User: The target is an organic solvent tolerance-like N-terminal domain-containing protein from Nitrospirota, possibly just one domain of it. Where does this nanobody sit on it?

Target: MTLFADKMLVYYSEEKGSSNIKRIDAEGNVKLIKGDRVVTSKFATYFAEPEERIIFTGEPKATEGENVVIGTKMIYFMKDDRSIVENSKVLLIERKGEKQQP

Starting nanobody: QVQLQESGGGLVQPGGSLRLSCAASGFTVRGSNMSWVRQAPGEGREWVSRIDNDGRKADYADSVKGRFTIARDNVKNTLYLLMDSLKSDDTAVYYCARLNVDPDKKSMSLYWGQGTQVTVSS

Predicted complex (target, then binder):
């Protein structure tokens, strides 16, 4: 799994002596690639705590095989490998026949 | 280049113990959390445990809490999973994972090892 963007800002924990990443702000042409799943957006924010997650905003769009999902906000939870899409719309009709789901 | 290598898997009887190791190298930015995940045959991936970069905060899946212990040695760049009271449901390939952030390439990547097989069978 790899996330690309035009700009990334890394924020570390404020605890003295800590080297933990707290948050990463990604901006511009955000693209997450995980196998055949691709998520694109204008912004993404990685949070290390309390639940390690990536939040996609700014016209987020996920494609997986022939399925396309859009929404206003997409949250990928890294522990559980699951996603939530707010105000989602599915734009593709599944074709007849076998299909593999990630 | 980022490299993760798991070891210490094997065959063990129910109630037995194992220690898994993950040797890590090649990171380009101060690290983030490291994790253990597992995948049983025909199953999806299951998160097992996570430890912060400092080794101060650890978290566990409910299914392993009280039986497994995550630890890290930042001098050796090694992640451990101490597994006690093993059950047949713990049979899986165990992977370690780490986030790598490369500001020069404007990317962040989650890296995985090749896995080590744990089999709990009588």
């Amino acid at each position: 799994m790899t996330l690309f963007a035009d700009k990334m800002l890394v924020y570390y924990s404020e605890e003295k002596g800590s080297s933990n990443i707290k948050r990463i702000d990604a901006e511009g042409n955000v693209k997450l690639i995980k196998g055949d799943r691709v998520v694109t957006s204008k912004f993404a924010t990685y949070f290390a705590e309390p639940e390690e997650r990536i939040i996609f905003t700014g016209e987020p769009k996920a494609t997986e095989g022939e399925n396309v999902v859009i929404g206003t906000k997409m949250i990928y939870f890294m522990k559980d490998d699951r996603s939530i899409v707010e105000n989602s719309k599915v734009l593709l009709i599944e074709r007849k026949g076998e299909k593999q789901q990630p | 280049q980022v490299q993760l290598q798991e070891s210490g898997g094997g065959l063990v009887q129910p109630g037995g113990s194992l220690r898994l190791s993950c040797a890590a190298s090649g990171f380009t930015v101060r690290g983030s959390n490291m994790s253990w995940v597992r995948q049983a045959p025909g199953e999806g991936r299951e998160w097992v445990s996570r430890i912060d970069n400092d080794g101060r905060k650890a978290d566990y899946a409910d299914s392993v809490k009280g039986r497994f212990t995550i630890a890290r040695d930042n001098v050796k760049n090694t992640l451990y999973l101490l597994m006690d009271s093993l059950k047949s449901d713990d049979t899986a390939v165990y992977y370690c994972a780490r986030l790598n952030v490369d500001p020069d390439k404007k990317s962040m990547s989650l890296y995985w090892g090749q896995g080590t097989q744990v089999t709990v069978s009588s």

Expert: The site includes the target's opening residues, M1 to A5, its loop around S18 to I21, and a patch around Y46, A48 and E49. All structures and binding outcomes here are computed predictions, not measurements. Numbering is sequential along each chain, with no antibody scheme. Each step is compared with the best design so far, called the template.

User: What does R30S do in the nanobody's CDR1?

Expert: It is predicted to impair binding severely. R30 only grazes the target's S19, yet the serine variant cannot be placed reliably. So slight a contact does not explain the loss.

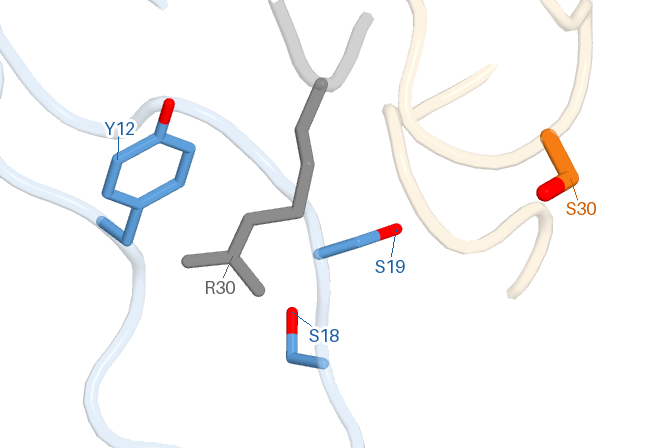
R30S is overlaid on the template's pose near target Y12, S18 and S19, with the old side chain gray, the new one orange and target residues blue. In every panel, a dashed line is a polar contact in that particular model; the description keeps to bonds found in a majority of the models.

User: And V101I/K106E in CDR3?

Expert: Predicted affinity falls sharply. V101 rests against the target's I24, while K106 hydrogen-bonds to the backbones of target A5 and D6 and lies against D6. The variant has no dependable binding mode. Either extra bulk or the reversed charge could be responsible.

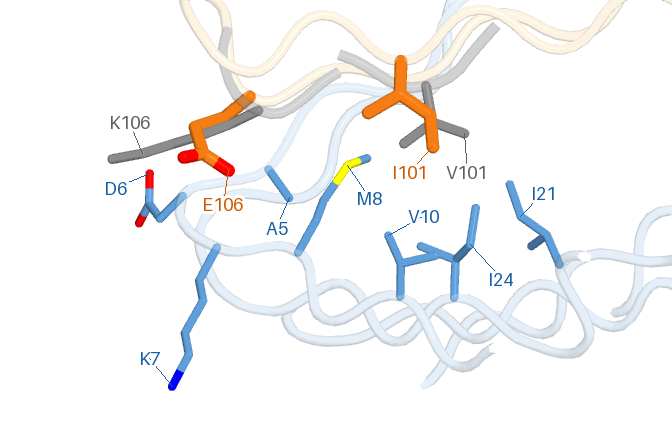
V101I/K106E is shown with target A5, D6, I21 and I24.

User: What about K106G?

Expert: This replacement is predicted to improve binding and enters the template. Glycine keeps the backbone hydrogen bond with target A5, which needs no side chain. The D6 contacts go, as does the packing of binder L110 against target M1. The lysine side chain appears dispensable, and glycine may let the loop bend more easily.

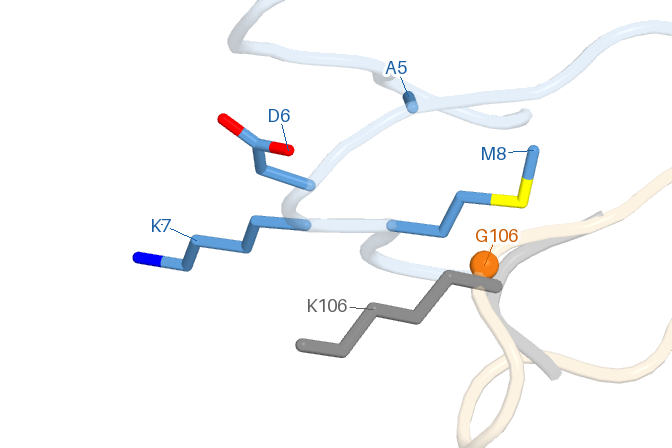
K106G appears beside target A5, D6, K7 and M8.

User: How does N53H fare in CDR2?

Expert: It is expected to hurt badly. N53 hydrogen-bonds to target S19 and, through its backbone, to N20. With histidine the nanobody's position becomes uncertain, perhaps because the ring cannot fit where the smaller amide does.

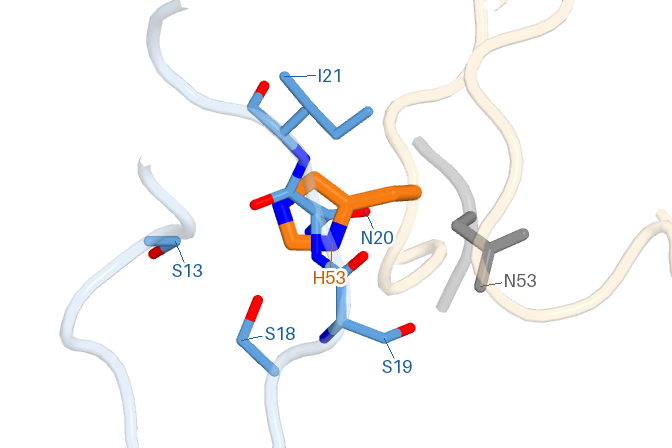
N53H is laid onto the template's pose near target S18 through I21.

User: What happens with S107F in CDR3?

Expert: It is predicted to be strongly deleterious. S107 sits against the target's F4. Two aromatic rings can pack well together, but no convincing complex emerges here, which suggests too little room for phenylalanine.

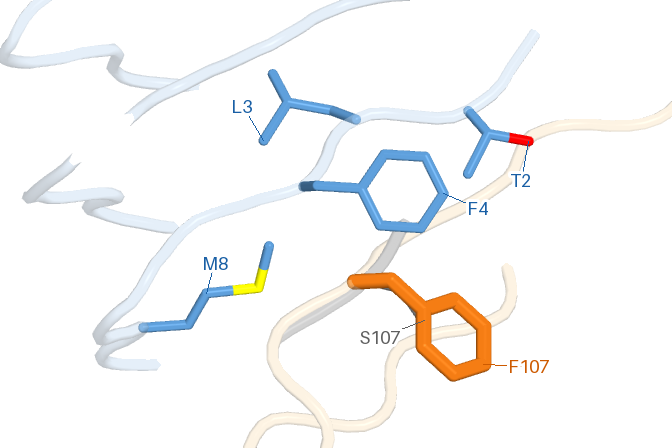
S107F is shown with target T2, L3, F4 and M8.

User: And proline there, S107P?

Expert: Predicted affinity drops steeply, and the serine's contact with target F4 gives way to an unsettled placement. The flanking binder residues, G106 and M108, pair with the target backbone at A5 and L3. Proline restricts backbone angles and may distort this strand-like pairing.

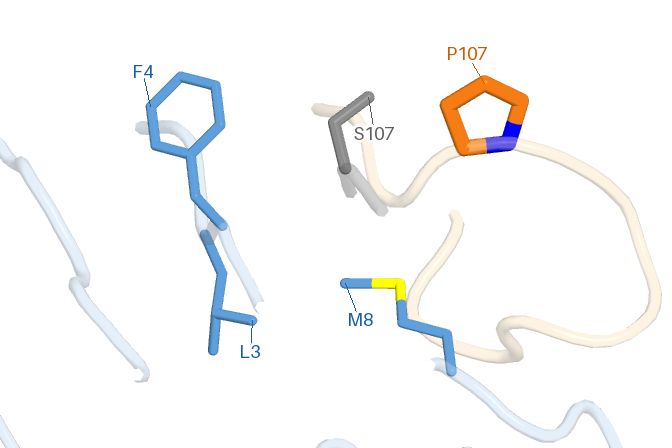
S107P is superimposed on the template's pose by target L3, F4 and M8.

User: How about leucine, S107L?

Expert: Leucine is also predicted to be very harmful. Although it is hydrophobic like target F4, no reliable arrangement replaces the serine's contact. Like phenylalanine, it branches beyond its first side-chain carbon and may reach too far. The template keeps S107.

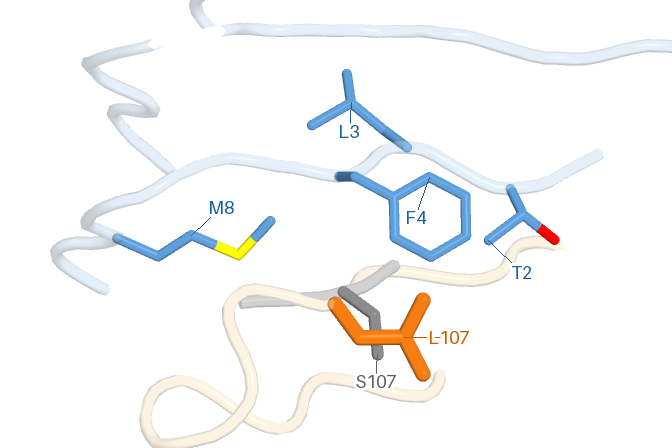
S107L appears among target T2, L3, F4 and M8.

User: What does L110G do, further along CDR3?

Expert: It is predicted to impair binding greatly. L110 shares a backbone hydrogen bond with target M1, and the variant has no well-defined position. Glycine could make that bond in principle, so the leucine side chain may steady this segment or shield it from water.

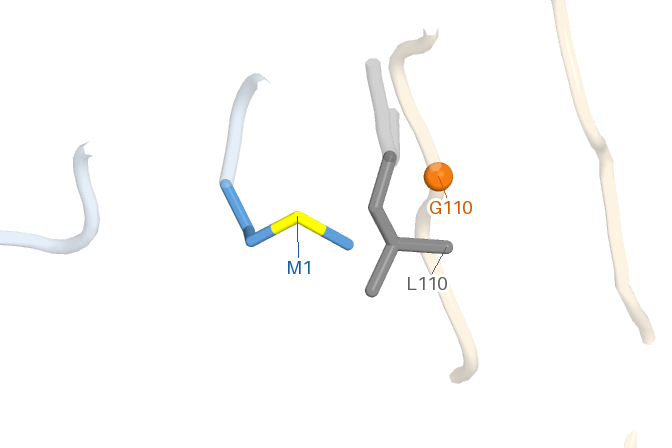
L110G is shown next to target M1.

User: What about R50N in CDR2?

Expert: Predicted affinity falls. R50 forms salt bridges with target E49 and E52 and a hydrogen bond to the backbone of A48. Asparagine, shorter and uncharged, makes no lasting contact with this acidic patch. Binder N53 gains packing against target S19, apparently too little to compensate.

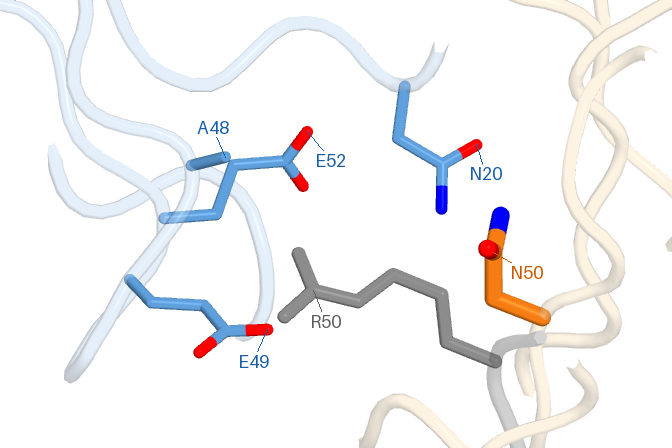
R50N is drawn with target N20, A48, E49 and E52.

User: And D52S/N53H in the same loop?

Expert: The pair is expected to hurt severely. D52 hydrogen-bonds to target N20 and nestles against it, while N53 bonds to S19 and N20. The variant yields no trustworthy complex. Since N53H alone is already predicted to be very harmful, this step says little about D52S.

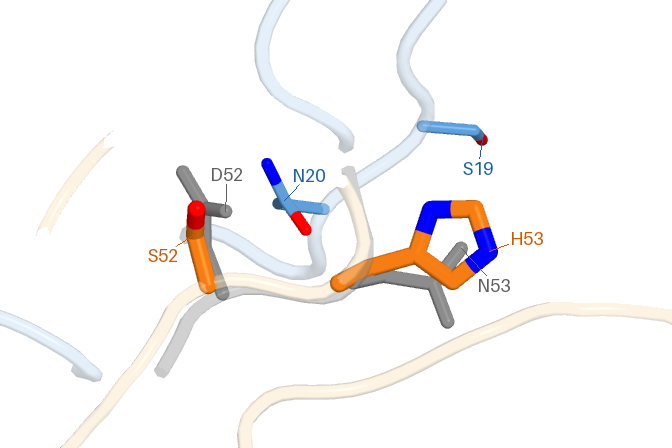
D52S/N53H appears beside target S19 and N20.

User: What does N33F do in CDR1?

Expert: It is predicted to be beneficial, and joins K106G in the template. N33 only brushes target N20, Y46 and A48, whereas phenylalanine lies against A48 and E49, plausibly filling underused space. Elsewhere, binder M108 gains packing with target M8 and binder L110 regains it with M1, while binder V101 loses it with I21.

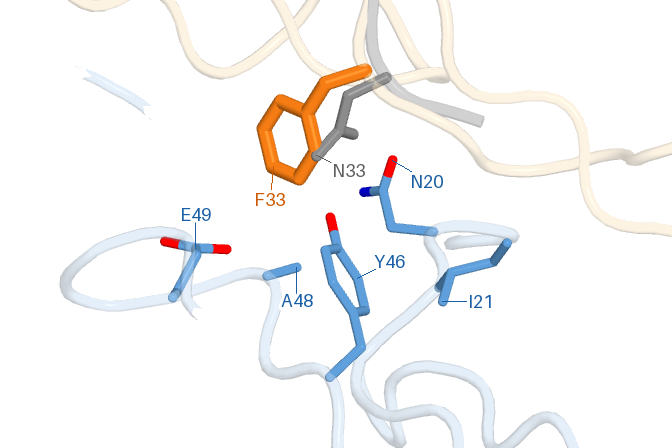
N33F is shown with target N20, I21, Y46, A48 and E49.

User: How does R30A/G31Y fare nearby?

Expert: Predicted affinity falls a long way. R30 lightly touches target Y12, S19 and I21, and G31 makes a backbone-to-backbone hydrogen bond with I21. The variant cannot be positioned with confidence. Tyrosine may obstruct that close approach, but losing the arginine could matter too, given R30S.

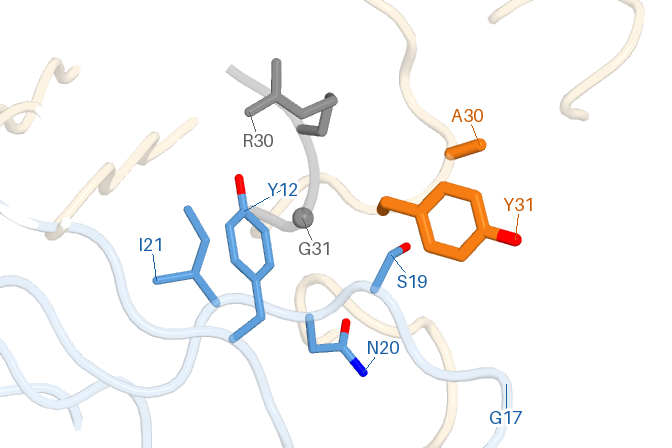
R30A/G31Y is overlaid on the template's pose near target Y12, S19, N20 and I21.

User: What about G31E by itself?

Expert: It is predicted to be highly deleterious. Where glycine pairs with the backbone of target I21, glutamate leaves the binding mode unresolved. Its size, its charge or the loss of glycine's backbone freedom could each be the cause.

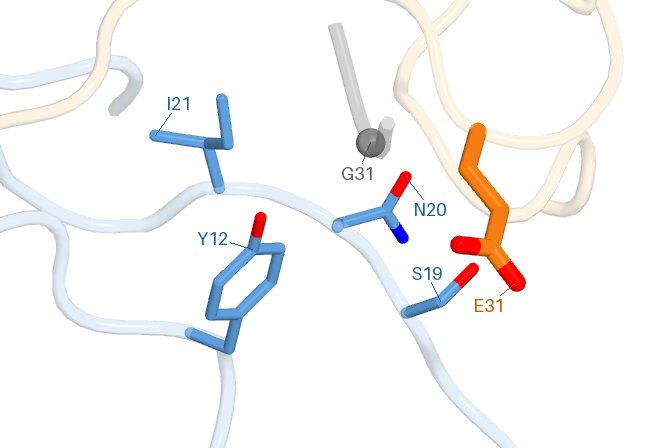
G31E is placed on the template's pose beside target Y12, S19, N20 and I21.

User: What does R50N do now that the template carries F33?

Expert: Here it is predicted to impair binding severely, a larger drop than before. In this template R50's steady contact is the hydrogen bond to the backbone of target A48, and with asparagine no credible placement remains. Arginine's reach may therefore matter as well as its charge.

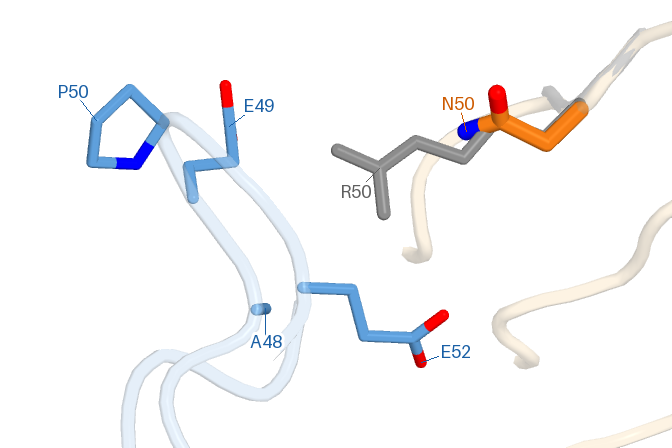
R50N is laid onto the template's pose near target A48, E49, P50 and E52.

User: And G31I in CDR1?

Expert: Isoleucine is expected to hurt greatly. The template's backbone bond to target I21 again gives way to an uncertain complex. With charged and hydrophobic replacements both faring poorly, position 31 probably needs glycine's small size or flexibility.

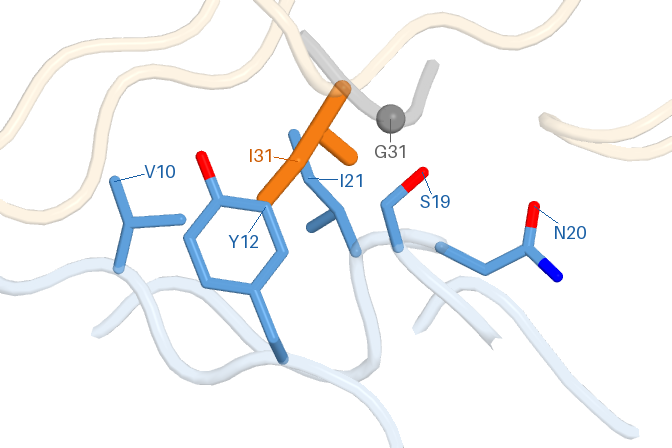
G31I is superimposed on the template's pose among target V10, Y12, N20 and I21.

User: What happens with S109P in CDR3?

Expert: Predicted affinity plunges. S109 hydrogen-bonds to target T2 and rests against it, and the proline variant finds no reliable fit. Proline removes both the hydroxyl and the backbone NH, and may also disturb the backbone pairing on either side.

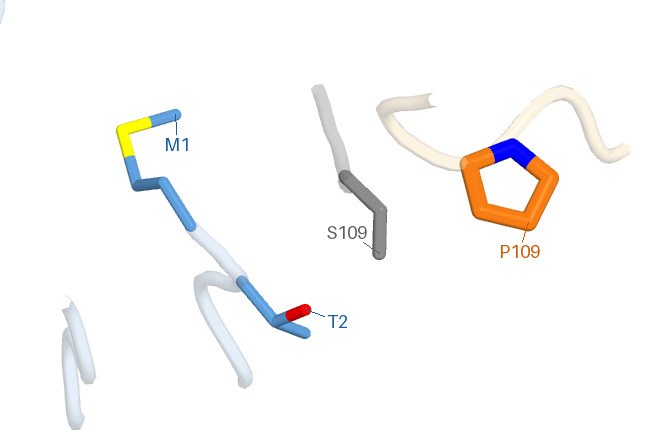
S109P is overlaid on the template's pose next to target M1 and T2.

User: How about K57R in CDR2?

Expert: It is predicted to be neutral, so the template keeps K57. Lysine only skims target E49, whereas arginine forms a salt bridge with it, and binder V29 gains packing against target I21. The bridge may add little because pairing charges costs them favorable contact with water.

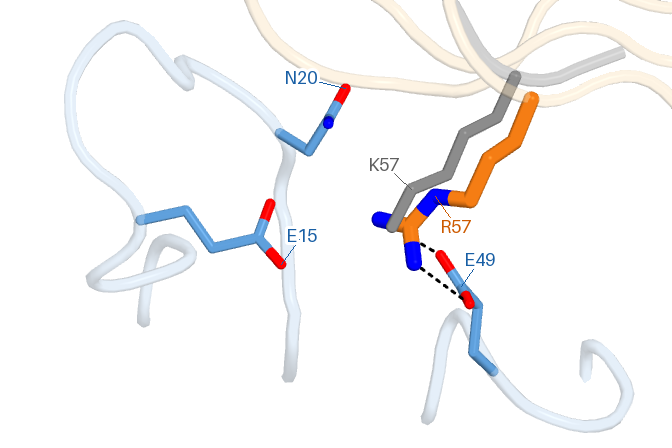
K57R is shown with target E15, N20 and E49.

User: What does S32M/S107V do, across CDR1 and CDR3?

Expert: Predicted affinity rises, and both replacements enter the template. S32 hardly reaches target I21, while methionine packs against I21 and Y46, a hydrophobic pair suited to its flexible, nonpolar chain. V107 keeps the contact with target F4, perhaps because valine is more compact than leucine or phenylalanine and lacks proline's ring.

Binder R30 gains a backbone hydrogen bond to target Y12, binder R50 bonds to the backbone of target P50, and binder L99 meets target M78. Binder M108 loses its packing with target M8, Y46 and I54. Neither replacement is tried alone, so neither can take the credit.

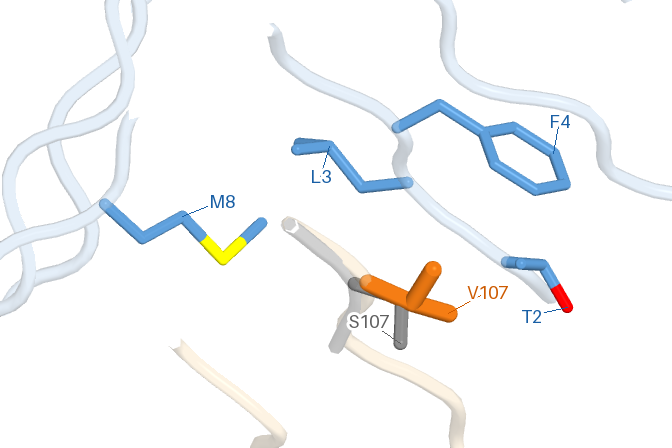
S107V is shown with target T2, L3, F4 and M8.

User: Which design comes out best overall?

Expert: The one carrying S32M/N33F/K106G/S107V. Its predicted binding is far better than the starting nanobody's, and its interface is modelled with confidence.

Final nanobody: QVQLQESGGGLVQPGGSLRLSCAASGFTVRGMFMSWVRQAPGEGREWVSRIDNDGRKADYADSVKGRFTIARDNVKNTLYLLMDSLKSDDTAVYYCARLNVDPDKGVMSLYWGQGTQVTVSS

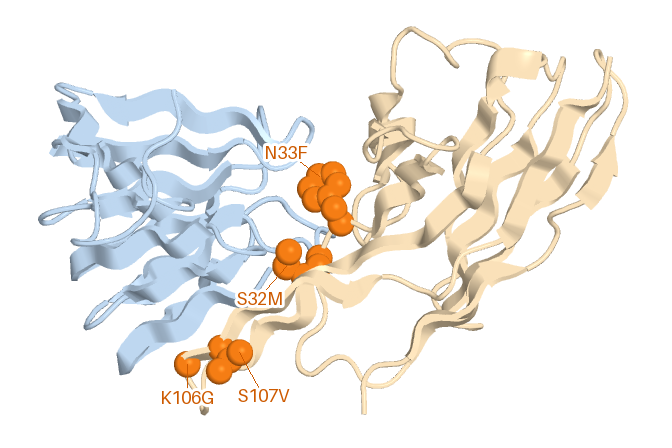
The whole final complex shows the target in pale blue and the binder in pale orange, with side chains that differ from the start as orange spheres.

User: So what does this target want from a binder?

Expert: The predictions favor a CDR3 that runs along the target's first strand, with binder G106, M108 and L110 pairing with the backbones of A5, L3 and M1. They favor glycine at 106, a compact serine or valine at 107, a hydrogen-bonding serine at 109 and leucine over glycine at 110. Proline at 107 or 109, and leucine or phenylalanine at 107, are predicted to be harmful.

In CDR1 they favor keeping R30 and an unencumbered G31, followed by larger hydrophobic side chains: phenylalanine at 33 against target A48 and E49, and methionine at 32 against I21 and Y46, the latter supported only alongside V107.

In CDR2 they favor the long, positive R50 near the target's acidic patch, and accept lysine or arginine at 57. The short polar residues D52, N53 and D54 hydrogen-bond to the target's S18 to N20 loop, and histidine at 53 is best avoided.